# Designing a minibinder against a Loigolactobacillus universal stress protein

An exposed β-strand presents a mixed chemical problem. Its backbone offers hydrogen bonds, its nonpolar side chains need cover, and the charged residues around it must be paired or left in water. Here such a strand lies between helices and loops in a universal stress protein from Loigolactobacillus, and the binder has 71 residues. All structures and binding outcomes below are calculated, and none has been measured in an experiment.

Target sequence: MVEKVQEYQTILVGIDGSEQAKKAFEKAVETAERNKAKLIIAYVVENQAYTTADFASTGVEIAVTDVADQKRMLQGYLEKAKKVGIKEVQTVLAFGSPRQLMSRQLPKQYHIDLIIVGQSGLNAVERFMMGSVSAAITRDAPCDVLIVRSK

Starting binder: MFRLEENENIILDIIKSFLDEDDEYDYLLYKAKFDEEDYSYVGEAYLLTKNGLRKLFTFKVYKDAILILKN

A model of the two together, with the target as the first chain:
């Protein structure tokens, strides 16, 4: 009798609304199901900055970052994961540097032992090239990284 | 059956991501062997320098994903 060993216990998947992220999510659910792992679904919002100079000539009010779409997207992914049967799943909407959050802060906070990312993000680069954020995460991550191909 | 050659550009991009701008090397190299049980190519990536062959990482290539092993 050969007993299958659980390879990963807590999996982090990054999403950004792209088709590549949808594929990364699908792979993450499959991997979490196979390993009976906890799944953390993260979206990173990079900070936007507004300067006082932008307000001086126009009277423009302070812009408020609206994340309603991102929250709806995360809720949709959460529901999909639960429908498949993932017992431990949660979402994270985080603000800051995608590289630092995905490769350092979130892995430490949630004890991540596998990070799943798409080959590229929203900006479609060459189909056979790594996106710069995905490459940086792969280099800096403290754990294994599964890079999900676009095609 | 999928082929390792379809992944060469991505593998090379990953190798390059492990390099700093000031790293000196003669060649970027990798080798892989098909594992029938796991249905993947299992391989190692290297940098050939003046000081010899330096291993960068171990990887597995699946049909739809590439796993980079850190330990």
């Amino acid at each position: 009798m050969v007993e299958k060993v659980q390879e990963y216990q807590t999996i982090l998947v990054g999403i950004d609304g792209s088709e590549q992220a949808k594929k990364a999510f699908e792979k993450a659910v499959e991997t979490a199901e196979r390993n009976k792992a906890k799944l953390i679904i993260a979206y990173v919002v990079e900070n936007q900055a507004y300067t006082t100079a932008d307000f001086a000539s126009t009277g423009v009010e302070i812009a408020v970052t609206d994340v309603a779409d991102q929250k709806r997207m995360l809720q949709g992914y959460l529901e999909k994961a639960k429908k498949v049967g993932i017992k431990e799943v949660q979402t994270v909407l985080a603000f800051g540097s995608p590289r630092q959050l995905m490769s350092r802060q979130l892995p430490k906070q949630y004890h991540i032992d596998l990070i799943i990312v798409g080959q590229s993000g929203l900006n479609a680069v060459e189909r056979f090239m790594m996106g710069s954020v995905s490459a940086a995460i792969t280099r800096d991550a403290p754990c294994d990284v599964l890079i999900v191909r676009s095609k | 059956m999928f082929r390792l050659e379809e992944n060469e550009n991505i593998i090379l991009d990953i190798i390059k991501s492990f390099l700093d701008e000031d790293d000196e090397y003669d060649y970027l190299l990798y080798k892989a062997k098909f594992d029938e049980e796991d249905y993947s190519y299992v391989g190692e990536a290297y940098l050939l320098t003046k000081n010899g062959l330096r291993k960068l990482f171990t990887f597995k290539v699946y049909k739809d994903a590439i796993l980079i092993l850190k330990n």

The binder's fourth strand pairs with the target's, with backbone hydrogen bonds from binder D64, I66 and I68 to target R149, I147 and V145, respectively. Its first helix lies against target Q119, F128, M130, A135 and R139. Each mutant is built from, and compared with, the incumbent, the best design up to that point.

## F18D+L19E+K70T

This mutant is a much poorer predicted binder. Binder K70, just beyond the fourth strand, hydrogen-bonds to the backbone of target T138, R139 and A141, where a helix ends. The shorter threonine bonds to target C143 instead. Binder positions 18 and 19 lose touch with target R139, and the binder repositions, so no single mutation can be blamed.

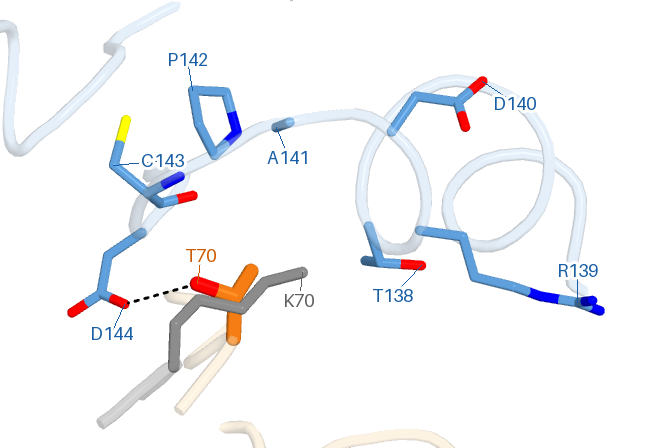
K70T near target T138, R139, A141 and C143, with the old side chain gray, the new one orange and target residues blue. These views use one predicted model apiece and draw its polar contacts as dashes; the text goes by what most predictions agree on, which may be fewer bonds.

## N9D+I14V+I66V

Predicted affinity increases, and this mutant becomes the incumbent. In the binder's first helix, D9 gains a hydrogen bond to target Q119. V14 keeps contact with target M130 and trades I147 for T138, while binder I10 takes up I147. Binder V66 preserves the strand pairing. The smaller side chains may let the helix settle more closely, although their contributions cannot be separated from the aspartate's.

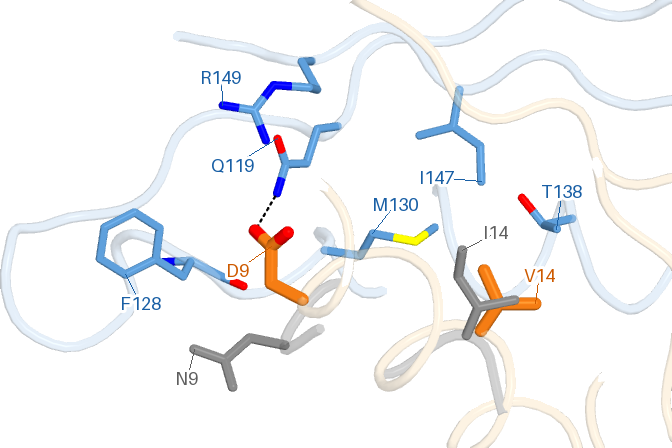
I14V and N9D with target Q119, F128, M130, T138 and I147.

## I10V+L67I+K70R

The combination is predicted to be strongly deleterious. Binder V10 and I67 keep their predecessors' partners, but R70 loses the hydrogen bond to the backbone of target A141. A flat guanidinium group may fit this cluster of carbonyls less well than lysine's compact ammonium group, and valine may fill its space less completely.

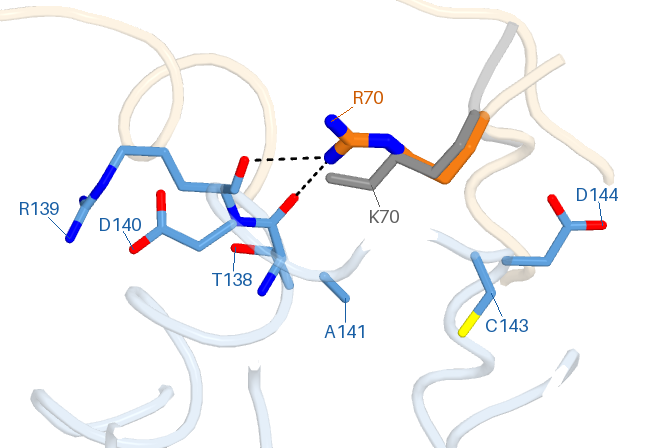
K70R beside target T138, R139, A141 and C143.

## A65G+L67I+L69I

These fourth-strand mutations are predicted to be roughly neutral, and the incumbent stays. Binder G65 only grazes target L146 and V148, which alanine rests against. Binder I67 still covers target L146, and position 69 remains peripheral. Strand pairing uses backbone atoms, which may explain the tolerance.

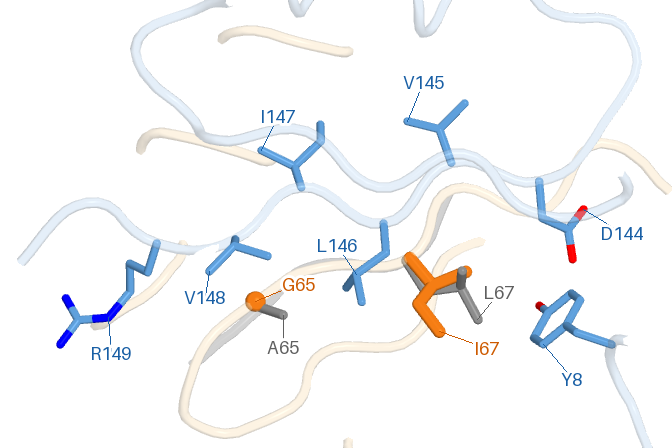
L67I and A65G along target L146, I147 and V148.

## D64A+A65L

Predicted affinity falls sharply. Binder A64, in the loop before the fourth strand, keeps its backbone bond to target R149 but cannot form aspartate's salt bridge with target K27. Binder L65 adds contact with that lysine. The likely cost is an ion pair replaced by nonpolar bulk beside a charge.

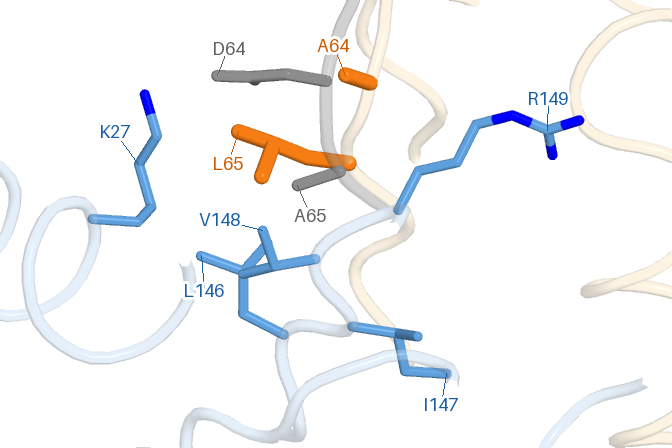
A65L and D64A near target K27, L146, V148 and R149.

## D13E+L67I

This mutant is a far poorer predicted binder. Binder D13 touches target M129 and M130 and hydrogen-bonds to the M130 backbone, whereas E13 retains only contact with M130. Binder K60 gains a salt bridge to target E7, to little apparent benefit. Since L67I was part of a neutral mutant, the extra methylene at 13 is the likelier cause: the charge is the same, but its reach differs.

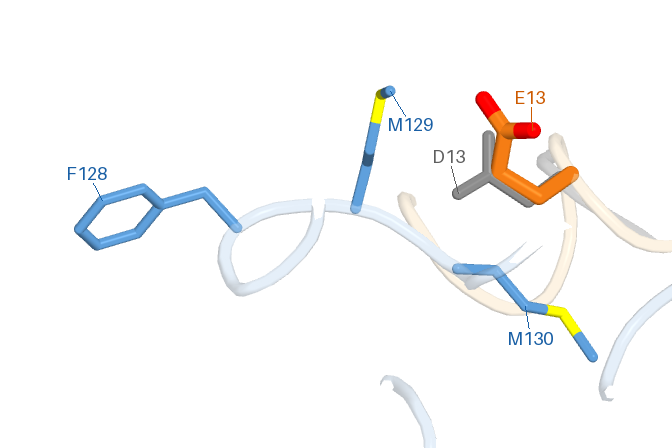
D13E beside target F128, M129 and M130.

## A65K+V66L+I68F

A large decrease in predicted affinity follows. Binder L66 and F68 preserve the strand pairing, but K65 loses target V148, and helix residues D9 and I10 lose target Q119 and I147, respectively. Larger side chains on the strand may crowd the helix out of position.

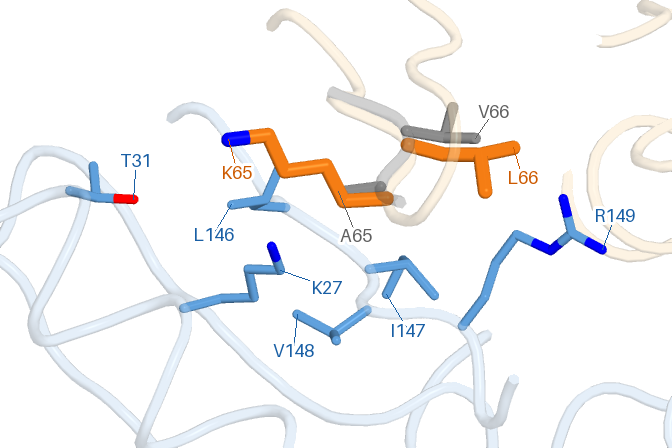
A65K and V66L near target K27, L146, I147, V148 and R149.

## I10Q+D13M+D64I

These mutations are predicted to be severely deleterious. No reliable binding arrangement emerges, so only the old contacts offer guidance. A polar amide replaces the isoleucine covering target I147, and nonpolar residues replace the aspartates that bond to target M130 and K27. Each swap plausibly mismatches its surroundings.

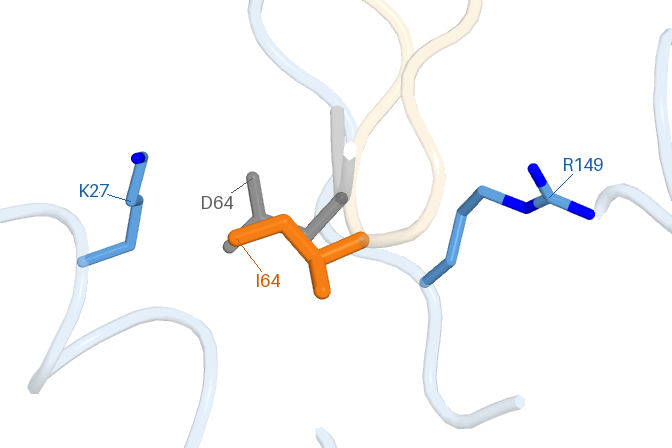
D64I with target K27 and R149.

## E6Y+L69K

Predicted affinity is essentially unchanged, so neither mutation is kept. Binder K69 forms salt bridges with target E7 and D144. In the helix, Y6 leans on target R149 in place of a backbone hydrogen bond, and binder D9 loses target Q119. Gains may offset losses, or the peripheral salt bridges may be worth little in water.

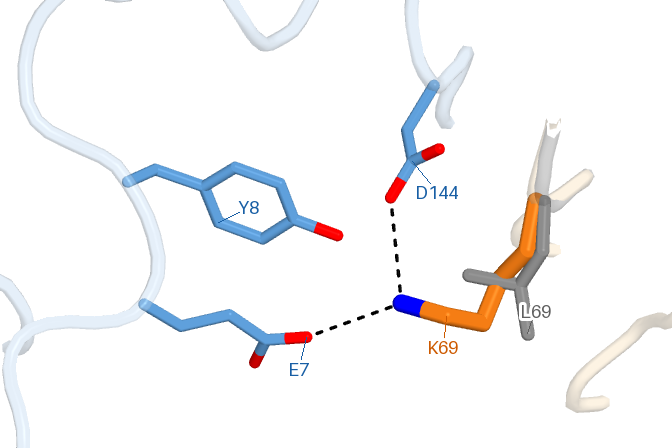
L69K with target E7, Y8 and D144.

## F18M+A65R

The mutant is a poorer predicted binder. Position 18 makes only glancing contact, whether phenylalanine or methionine. Binder R65 still lies against target L146 and V148, but brings its positive charge close to target K27 and R34. Repulsion is a reasonable explanation.

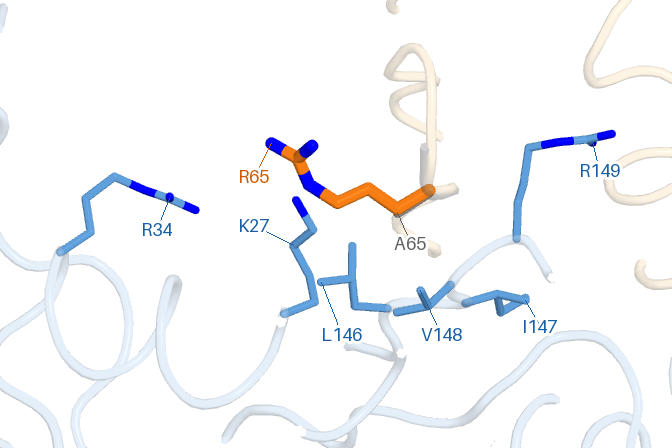
A65R near target K27, R34, L146 and V148.

## N7Q+D13K

Predicted affinity decreases steeply. Binder Q7 hydrogen-bonds to target R149, while K13 leaves target M130 for F128, bonding to its backbone. Other helix contacts, with target Q119 and I147, disappear. As with glutamate, a longer side chain at 13 seems unable to reproduce aspartate's fit.

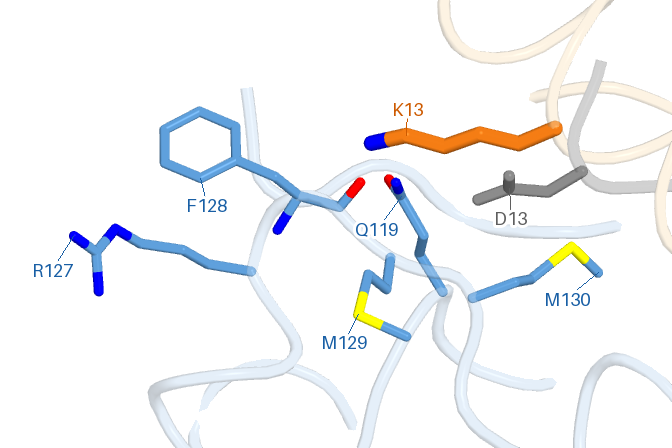
D13K beside target F128, M129 and M130.

## N7T+I10M+D64Y

This set is predicted to be highly deleterious. Binder T7 and M10 keep the same neighbours, but Y64 exchanges the salt bridge to target K27 for contact with target K151. The unmutated binder D13 also loses its bond to target M130. Both losses may contribute.

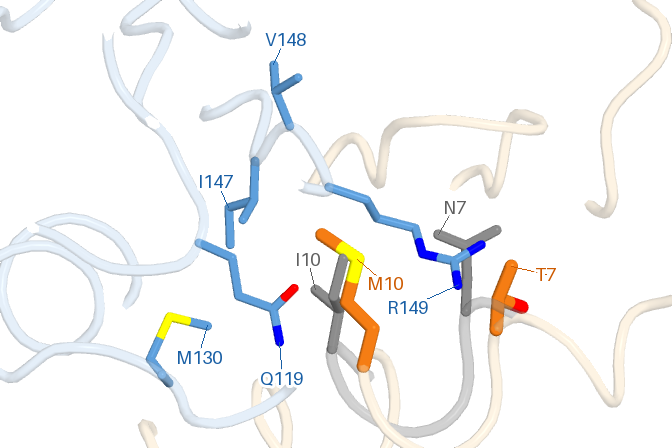
I10M and N7T near target Q119, M130, I147 and R149.

## M1P+F18Y+D20G

This mutant is a better predicted binder and replaces the incumbent. At the end of the first helix, Y18 rests against target T138, where phenylalanine only brushed R139. Binder S17 also reaches T138, G20 skims target R139, and P1 makes no lasting contact. The helix end may seat better, outweighing lost contacts with target Q119, M129 and I147.

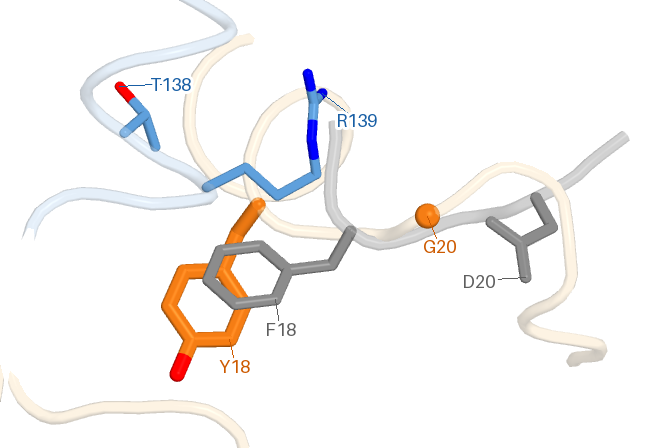
F18Y and D20G with target T138 and R139.

## L19K+K33E

The pair is predicted to be beneficial and is carried into the new incumbent. Neither binder K19, in a loop, nor E33, on the first strand, holds a contact with the target. Elsewhere, binder D9 and I10 regain target Q119 and I147, and D13 hydrogen-bonds to target S132, while S17 and Y18 leave target T138. Any effect is presumably indirect, and the contacts do not reveal its origin.

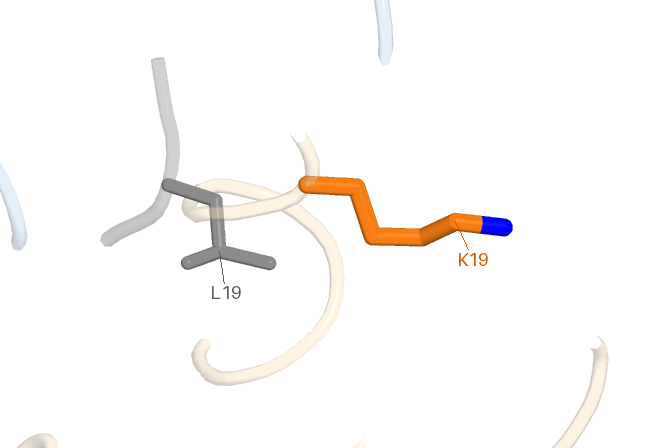
L19K, with the old binder superimposed on the new pose and no target residue near enough to draw.

## N7E+I10Q+S17L

Predicted affinity drops greatly. Binder N7 bonds to target R149, I10 covers I147, and S17 sits against A135 and R139, but none of their replacements holds a contact. The binder moves, bringing its F59, V61 and V66 onto target F128. Polarity at 10 and bulk at 17 may each unseat the helix.

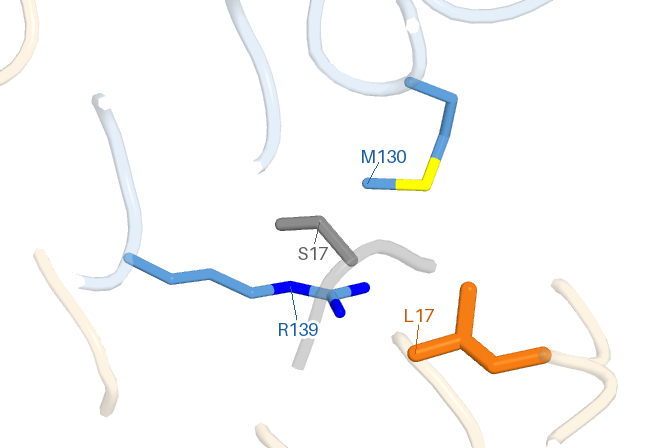
S17L near target M130 and R139, with the old binder superimposed on the new pose.

## N7Y+Y18Q+K70F

The result is a much poorer predicted binder. Binder Y7 still bonds to target R149, and Q18 finds the backbone of target T138. F70, however, has no side-chain donor, and the bonds to target T138, R139 and A141 from this position vanish. That loss is the most evident suspect.

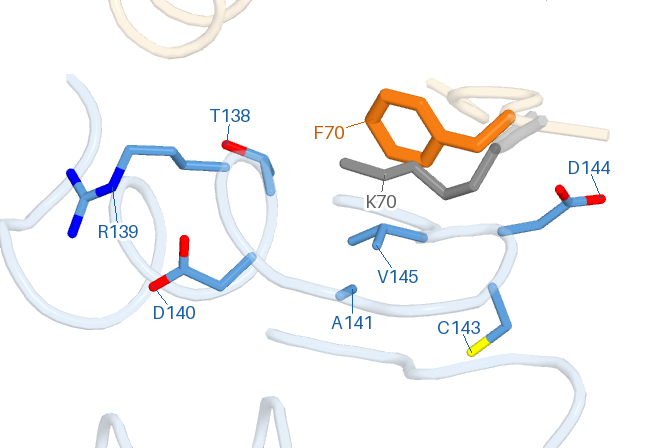
K70F beside target T138, R139, A141 and C143.

## S17D+V66I+K70Y

These mutations are predicted to be strongly deleterious. Binder D17 stays against target A135, and I66 maintains the strand pairing. Y70 lies against target P142 and C143, but its hydroxyl replaces none of lysine's bonds. Added ring contact apparently does not make up for them.

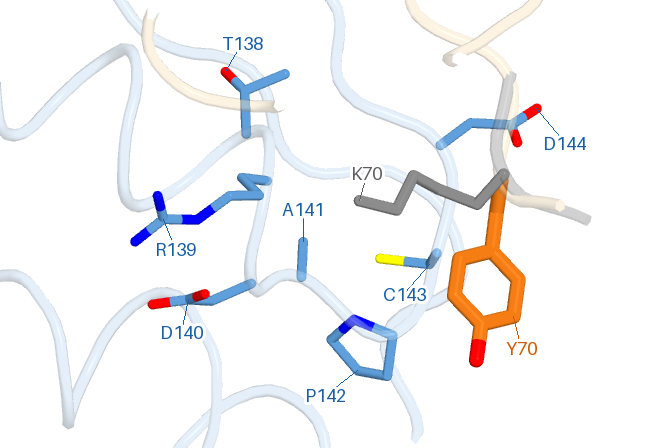
K70Y with target T138, R139, A141, P142 and C143.

## D9N+G43A+I68F

Predicted affinity is far lower. Binder N9 loses aspartate's hydrogen bond to target Q119 and salt bridge with target R149, while A43, on the second strand, stays off the interface. F68 reaches target F128 and I147 as the binder changes position, and I10 loses I147. The ring may again be crowding the helix, though the lost charge could also matter.

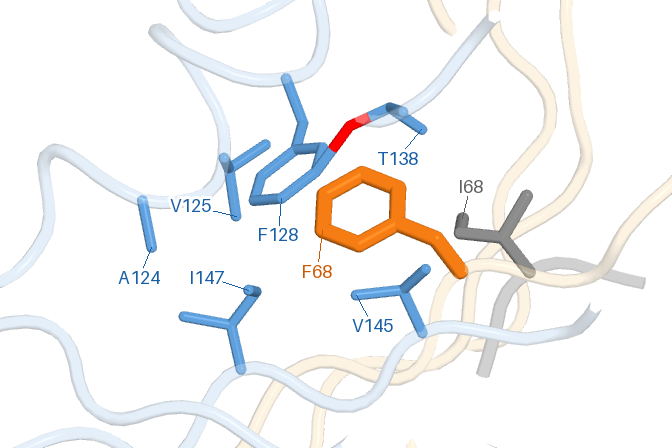
I68F among target F128, T138, V145 and I147.

## I10A+L67Q+K70P

This mutant is a far poorer predicted binder, and no dependable complex is modelled. Alanine and glutamine would offer less nonpolar cover to target I147 and L146. Proline lacks both lysine's ammonium group and a backbone NH, so it could donate no hydrogen bonds around target T138 to D144.

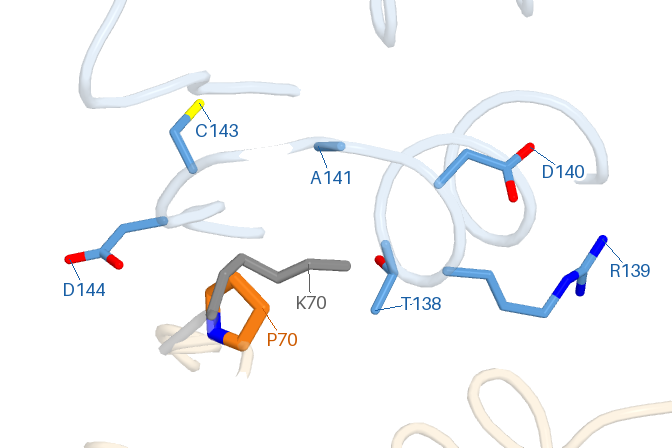
K70P beside target T138, R139, A141 and D144.

## The final design

The best design is the incumbent established by L19K+K33E. It carries M1P+N9D+I14V+F18Y+L19K+D20G+K33E+I66V and is a far better predicted binder than the start, with a confidently modelled interface.

Final binder: PFRLEENEDIILDVIKSYKGEDDEYDYLLYKAEFDEEDYSYVGEAYLLTKNGLRKLFTFKVYKDAVLILKN

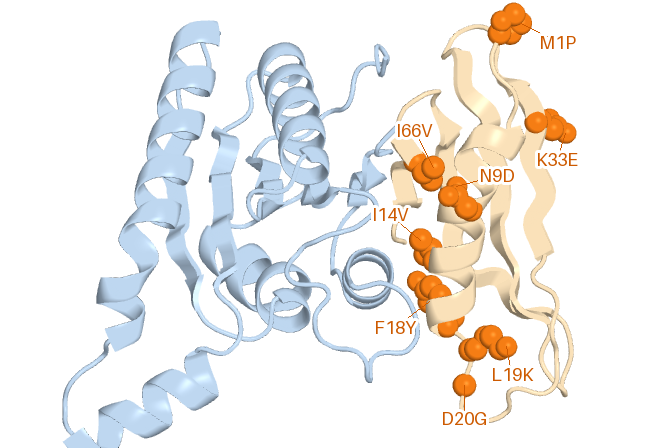
The whole final complex, with the target pale blue, the binder pale orange and side chains that differ from the start as orange spheres.

## What this target asks of a binder

Because the mutations came in groups, preferences at single positions are inferences. The predictions favor a strand that pairs with target V145, I147 and R149 through binder positions 68, 66 and 64, with polar anchors at both ends. Aspartate at 64 pairs with target K27, and lysine at 70 bonds to the backbone of target T138, R139 and A141. Every mutant that replaces either anchor fares much worse. Between them, the favored side chains are nonpolar and modest in size: alanine or glycine at 65, valine at 66, leucine or isoleucine at 67, and isoleucine at 68.

On the binder's helix, the predictions favor isoleucine at 10 and valine at 14 against target I147 and T138. Short polar residues surround them: N7 and D9 toward target R149 and Q119, D13 toward the target loop containing M130 and S132, and S17 against target A135. Tyrosine suits position 18, beside target R139.

They disfavor positive charge near target K27 and R34, longer side chains at 13, polar residues at 10, and extra bulk at 17, 65 or 68. New peripheral salt bridges bring no clear predicted gain, and even conservative substitutions can be costly where a hydrogen bond depends on side-chain length and shape.